Biochemist: The target is a PTS sugar transporter subunit IIB from Thermoactinomyces, possibly one domain of it: MKVLIVCAGGMSSAIVLKAIQLEAEKQGLPLTLKAIGAHELENELPDYDMALVAPQIRHRFVSLSDIGKKLNKKVQLIPSTGYTPMGAPSVIEMIKKELS

The starting design is an 87-residue minibinder: SEEEEEEELEELEKLREFLRRVEKEIEEILEAAKNMNKREVEELLDRFVEYLEKEVEENFKHEEIIALAEFLIIKEIDKLVDKIEAR

A model of the two together, with the target as the first chain:
Amino acid sequence: MKVLIVCAGGMSSAIVLKAIQLEAEKQGLPLTLKAIGAHELENELPDYDMALVAPQIRHRFVSLSDIGKKLNKKVQLIPSTGYTPMGAPSVIEMIKKELS
Amino acid sequence: SEEEEEEELEELEKLREFLRRVEKEIEEILEAAKNMNKREVEELLDRFVEYLEKEVEENFKHEEIIALAEFLIIKEIDKLVDKIEAR
């Protein structure tokens, strides 16, 4: 599974992405994660299965979702409770629900 | 250790002070946004989020405190976006 995380960047996003990757490894799920900025989504999404949008950039979610519709790819908003290390299992469940 | 716990408590107090500043800054953002179109507001919010993320990285070093700070600033950003969308 190849999933984009659209985020504002920074070390804090790296902590959350690491937690999601570790949870996927714990469950034996082949997951490729890549963090990108909002302006990169249209160019990157064709090579990925779906995108998840970080809650900090929720203000761009409608436009990002429209890009997903144009490319026939799923774009979903991560709830604020999921964008923490402890929320990683819930993010994995979002991915499994959309791609299984 | 007792020394690491004291450092974490000091960072928690810094976090409390930081959040008080964030709340004040949010009121300034709301006032500024009144005179902006949709695209300008989106760009302002982009810059504010980038600023908040940079502040967390520069002021906190314990991963548990960074994660807590992220959760709390996300809630403040949600409140801000809710208020902007309500106008």

Where do they meet?

Structural biologist: All structures here are models, so every effect on binding is computed rather than measured. The binder's second and third helices span three target patches: Gly10, Met11, Ser12 and Ile15 at one end; Pro55, Gln56, Tyr83, Thr84 and Pro85 in the middle; and the basic Arg58, His59 and Arg60 at the other end. The best design so far is the template for each round.

Biochemist: What does Leu45→Phe do, in the binder's second helix?

Structural biologist: The calculation shows essentially no preference. Phenylalanine rests against target His59 as leucine does, while binder Asp78 loses a backbone hydrogen bond with target Arg58. A larger hydrophobic group seems tolerated, but the template keeps leucine.

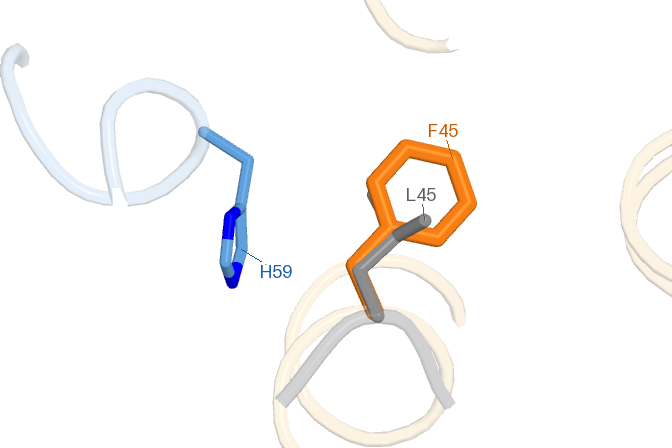
Leu45→Phe beside target His59, with the old side chain gray, the new one orange and target residues blue. Each close-up shows one of several predicted models, with close polar atoms joined by dashes; the text follows the consensus of the predictions, so the two can differ.

Biochemist: And Leu45→Ser?

Structural biologist: That is predicted to weaken binding greatly. Serine still reaches target His59, but binder Val49 loses contact with target Gln56. A small polar group probably covers the histidine ring much less well than leucine or phenylalanine.

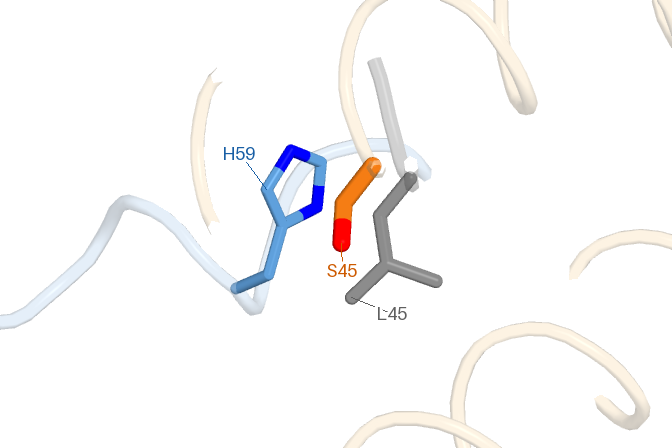
Leu45→Ser with target His59.

Biochemist: What about Val49→His, a turn further along?

Structural biologist: It is strongly disfavored by the calculation. Valine sits against target Gln56, whereas histidine only grazes Gln56 and Ala8. The binder repositions, gaining some contacts elsewhere, but its Glu53 loses hydrogen bonds to target Ser12 and Gln56. The larger, polar ring may not fit valine's space.

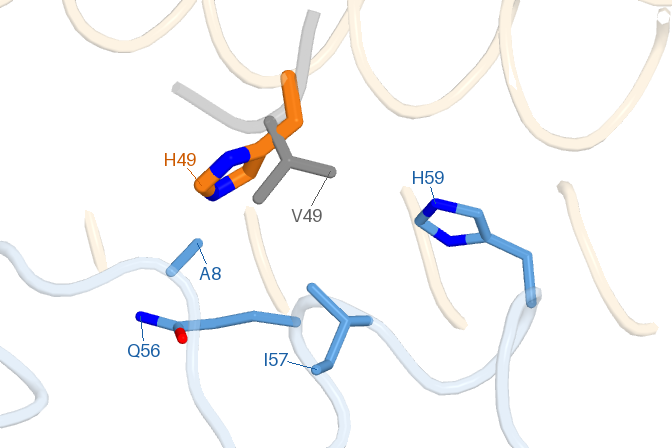
Val49→His among target Ala8, Gln56, Ile57 and His59.

Biochemist: How does Ile66→Trp fare, in the third helix?

Structural biologist: The modelled interaction gets weaker. Both side chains lie against target Ser12 and Ile15, so the indole finds no new partner, and binder Glu63 comes away from Ile15. Its bulk may crowd this end of the interface.

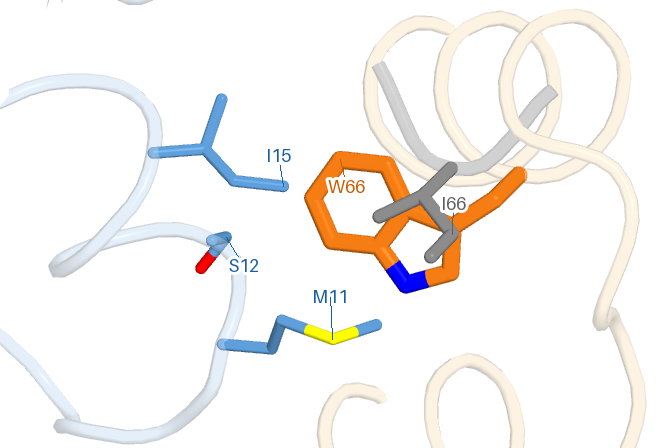
Ile66→Trp near target Met11, Ser12 and Ile15.

Biochemist: And Asp82→Tyr?

Structural biologist: The calculation disfavors it. Aspartate forms a salt bridge with target Arg58, while tyrosine makes no lasting contact with the target. Losing that charge pairing is the likely cost.

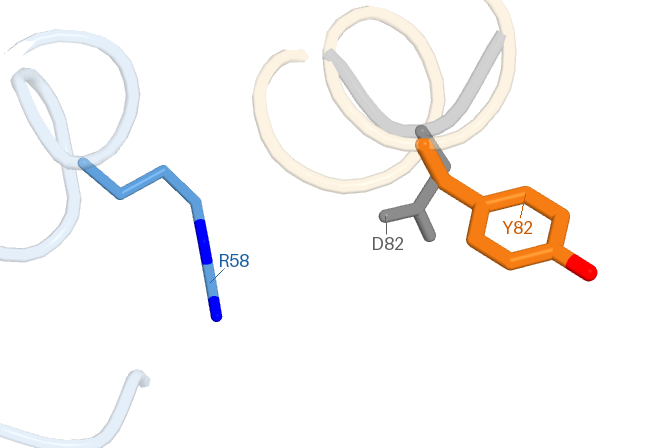
Asp82→Tyr beside target Arg58.

Biochemist: What happens with Ile74→Met?

Structural biologist: Binding is predicted to weaken. Isoleucine nestles among target Pro55, Gln56, Ser80 and Tyr83; methionine keeps these neighbors except Ser80. Contacts from binder Glu53, Glu63 and Ile66 also drop away. A firm, branched side chain may seat the helix better than a flexible one.

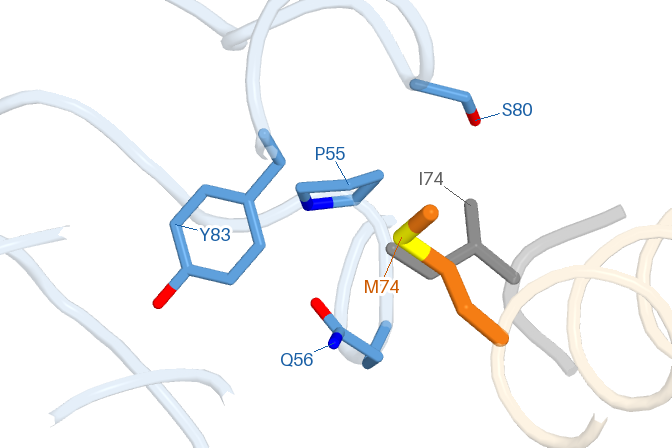
Ile74→Met among target Pro55, Gln56, Ser80 and Tyr83.

Biochemist: What about Asp78→Leu?

Structural biologist: Predicted binding stays about level, and the template keeps aspartate. Leucine gives up the salt bridge and backbone hydrogen bond with target Arg58, leaning instead on Arg58 and Pro55. Binder Glu70 gains hydrogen bonds to the backbone of target Met11 and Ser12, while some other contacts fade. The gains and losses plausibly cancel.

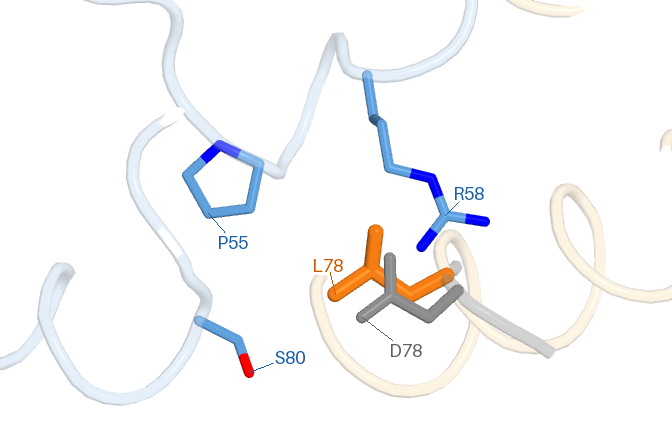
Asp78→Leu with target Pro55, Arg58 and Ser80.

Biochemist: Back in the second helix, what does Glu53→Asp do?

Structural biologist: It leaves the modelled interaction much the same, so it isn't carried forward. Glutamate hydrogen-bonds to target Ser12 and Gln56, whereas the shorter aspartate only brushes Ala8, Gly9 and Ser12. Those bonds apparently contribute little overall.

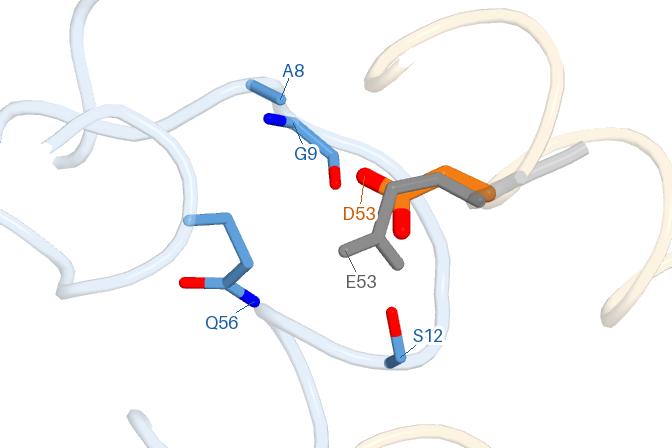
Glu53→Asp near target Ala8, Gly9, Ser12 and Gln56.

Biochemist: And the charge reversal Glu43→Lys?

Structural biologist: The calculation neither favors nor disfavors it, and the template stands. Glutamate only skims target Arg60, and lysine has no consistent target partner, though binder Glu42 settles against Arg60. Position 43 seems too peripheral for its charge to matter much.

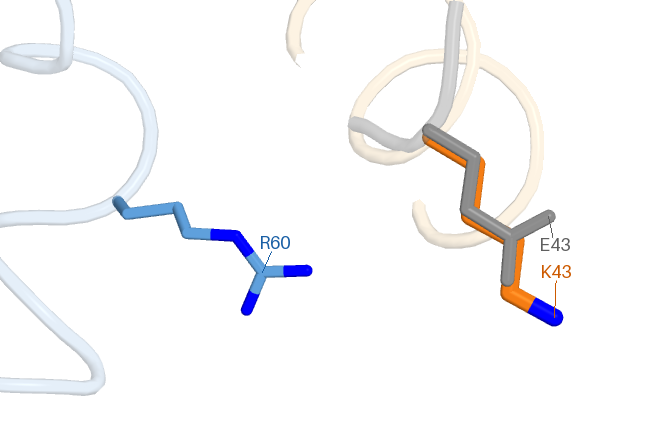
Glu43→Lys near target Arg60.

Biochemist: How about Leu45→Val?

Structural biologist: This one is predicted to weaken binding. Valine still touches target His59, so the contacts alone don't explain it. With phenylalanine tolerated and serine much worse, I infer that the position needs a hydrophobic group of about leucine's size or larger. Valine is also a poorer helix former.

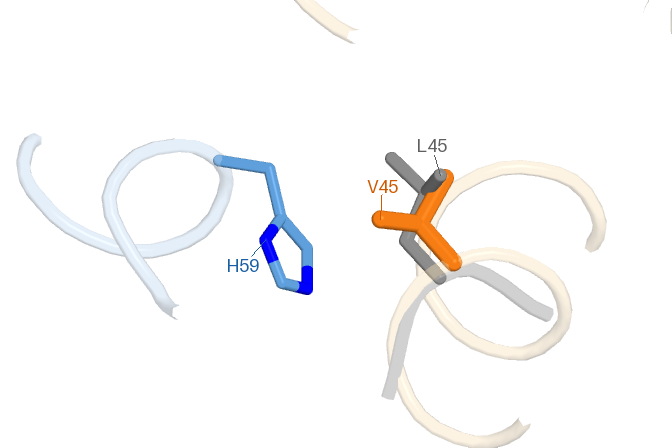
Leu45→Val with target His59.

Biochemist: What does Glu53→His give?

Structural biologist: The modelled interaction gets stronger, and this becomes the template. Histidine gives up glutamate's hydrogen bonds and lies lightly along target Ala8, Gly9, Gly10, Ser12 and Gln56. Elsewhere, binder Glu42 gains contact with target Arg60 and a hydrogen bond to Ser63, and binder Glu63 moves from target Ile15 to Met11. Binder Val49 and Ile66 lose contact with target Gln56 and Ser12, respectively. The benefit may come from this resettling, since histidine itself touches so lightly.

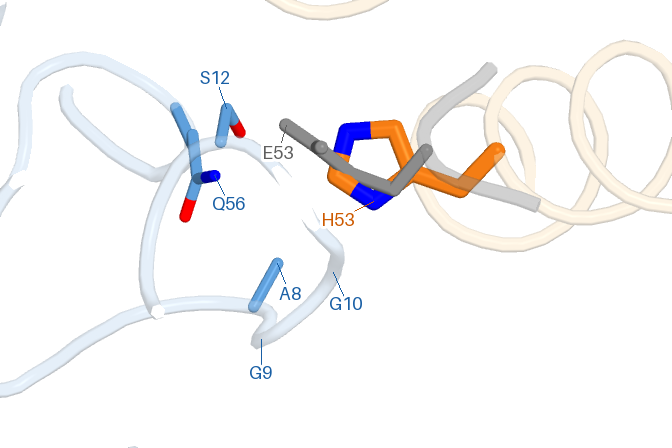
Glu53→His beside target Ala8, Gly9, Gly10, Ser12 and Gln56.

Biochemist: With His53 in place, what about Glu70→Met?

Structural biologist: The calculation disfavors it heavily. In this template, glutamate lies against target Gly10 and Met11 and hydrogen-bonds to the backbone of Met11 and Ser12, as well as to the Ser12 side chain. Methionine merely rests on Ser12. Backbone NH groups at the start of a helix welcome a carboxylate, which probably makes Glu70 an anchor.

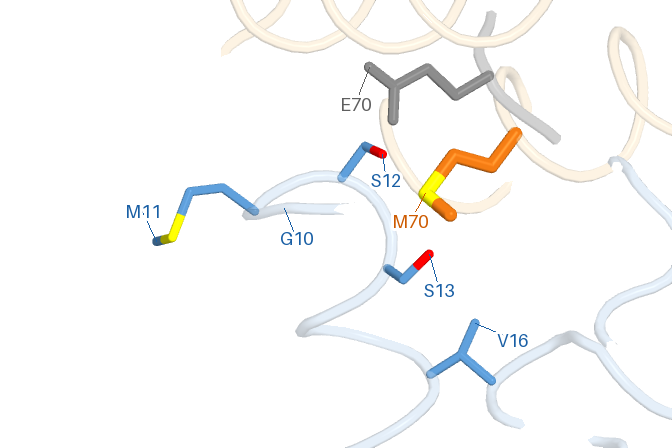
Glu70→Met with target Gly10, Met11, Ser12, Ser13 and Val16.

Biochemist: And next door, Phe71→Leu?

Structural biologist: The modelled interaction weakens. The phenyl ring spans target Ser12, Val16, Thr84 and Pro85, while leucine reaches only Ser12. This largely nonpolar patch seems to need the ring's breadth.

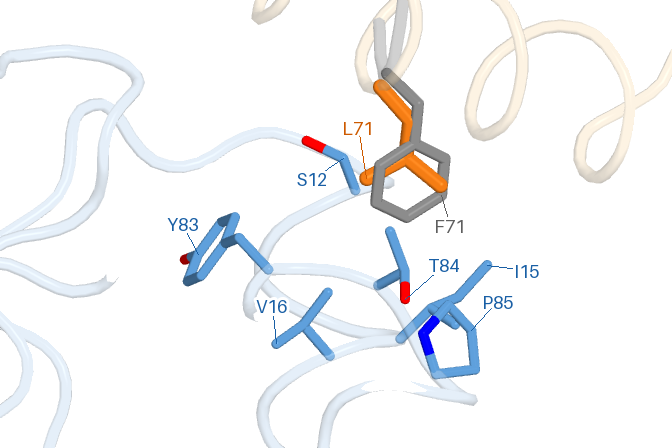
Phe71→Leu among target Ser12, Ile15, Val16, Tyr83, Thr84 and Pro85.

Biochemist: What about Glu70→Leu?

Structural biologist: It is predicted to weaken binding sharply. Like methionine, leucine touches Ser12 on the target but cannot replace glutamate's hydrogen bonds. Binder His53 gains a hydrogen bond to target Gln56, yet binder Glu42 again loses its bond to target Ser63. Both replacements suggest that hydrophobic contact cannot substitute for the polar anchor.

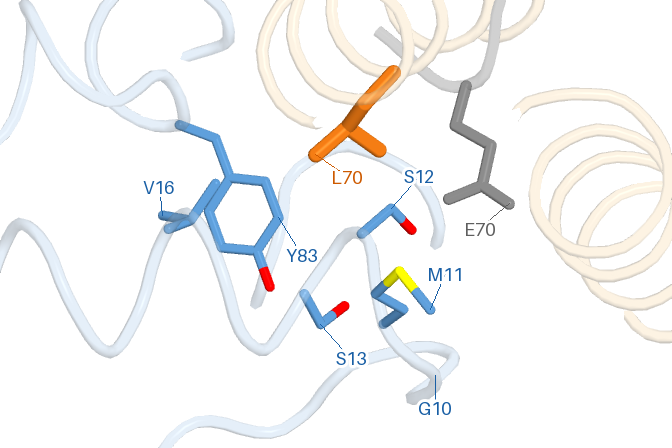
Glu70→Leu with target Gly10, Met11, Ser12, Val16 and Tyr83.

Biochemist: How does Ile77→Leu turn out?

Structural biologist: It is favored by the calculation and joins His53 in the template. Isoleucine grazes target Pro55 and Gln56, leucine grazes only Gln56, and binder Ala67 loses contact with target Met11. The contacts don't account for the gain; leucine's greater preference for helices is one possibility.

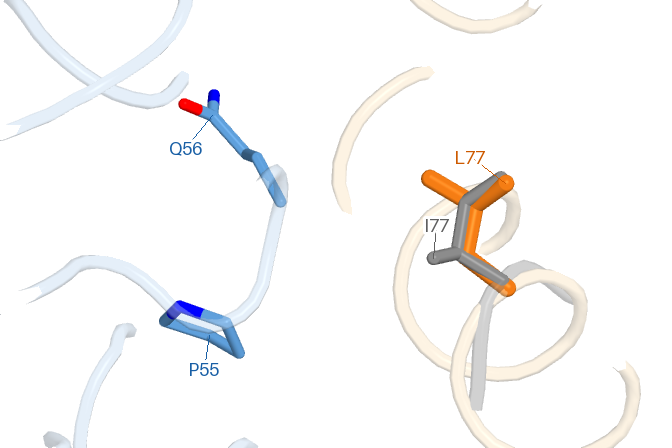
Ile77→Leu near target Pro55 and Gln56.

Biochemist: On that template, what does Glu42→Leu do?

Structural biologist: The modelled interaction gets much weaker. Glutamate forms a salt bridge with target Arg60 and a hydrogen bond with Ser63; leucine offers only nonpolar contact with His59 and Arg60. Binder Asp46 also loses some of its hold on target His59 and Arg60. Unlike neighboring position 43, this one appears to need its acid.

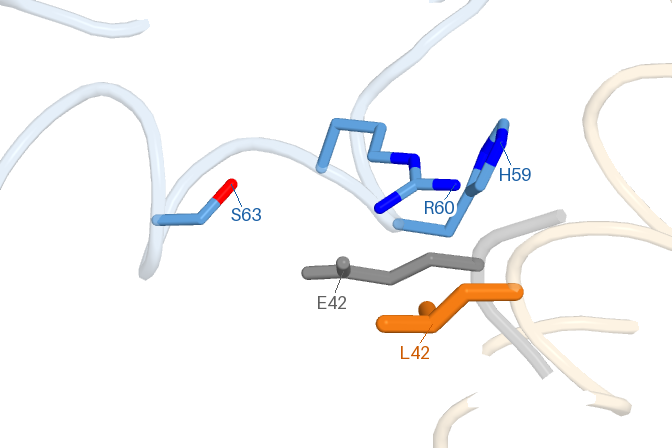
Glu42→Leu with target His59, Arg60 and Ser63.

Biochemist: And Asp78→Glu?

Structural biologist: That is predicted to weaken binding. Glutamate keeps the hydrogen bond aspartate now makes to target Ser80, but loses the salt bridge and backbone hydrogen bond with Arg58. Binder Ile74 also parts from Ser80. The longer acid seems to miss aspartate's geometry without supplying the nonpolar contact that leucine offered in the earlier template.

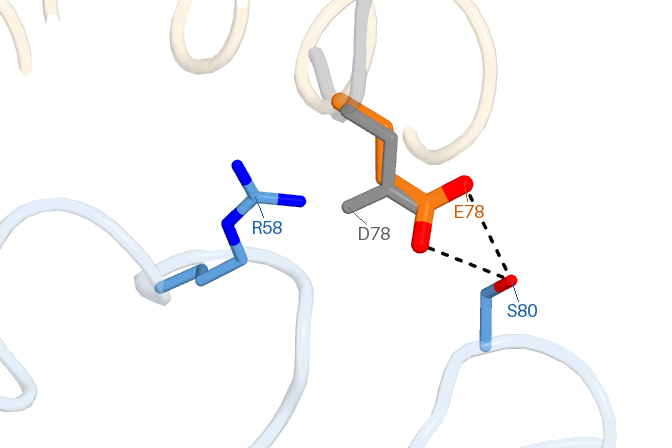
Asp78→Glu with target Arg58 and Ser80.

Biochemist: Which design comes out best overall?

Structural biologist: The one carrying Glu53→His/Ile77→Leu, which is predicted to bind far more strongly than the start, with a confidently modelled interface. Its sequence is: SEEEEEEELEELEKLREFLRRVEKEIEEILEAAKNMNKREVEELLDRFVEYLHKEVEENFKHEEIIALAEFLIIKELDKLVDKIEAR

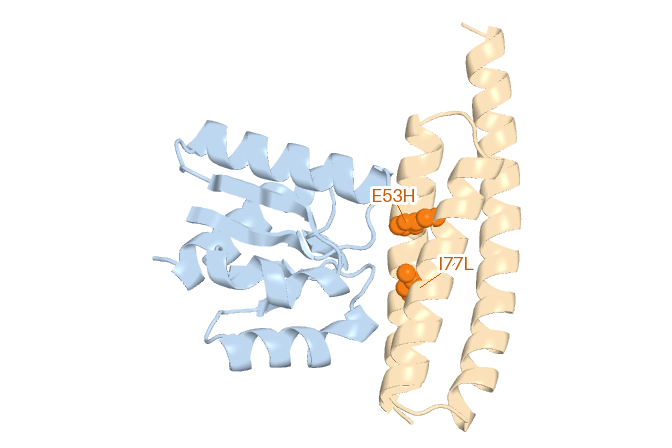
The final complex, with the target pale blue, the binder pale orange and the Glu53→His/Ile77→Leu side chains as orange spheres.

Biochemist: So what does this target want from a binder?

Structural biologist: The predictions favor precisely placed acids around a hydrophobic center. Binder Glu70 caps the target backbone at Met11 and Ser12, Glu42 engages target Arg60 and Ser63, and Asp78 and Asp82 pair with target Arg58. Binder Asp46 and Glu85 add salt bridges to those arginines, though neither is varied here.

Among the binder's nonpolar residues, the models prefer an aromatic ring at 71 over target Val16, Thr84 and Pro85, branched isoleucine at 74 against target Pro55 and Tyr83, and leucine or phenylalanine at 45 on target His59. His53 and Leu77 are favored despite their light contact, so touching more of the target is not the only route to a better prediction.

The calculations argue against hydrophobic replacements at binder positions 42, 70 and 82, smaller side chains at 45 and 71, bulkier ones at 49 and 66, methionine at 74, and lengthening the acid at 78.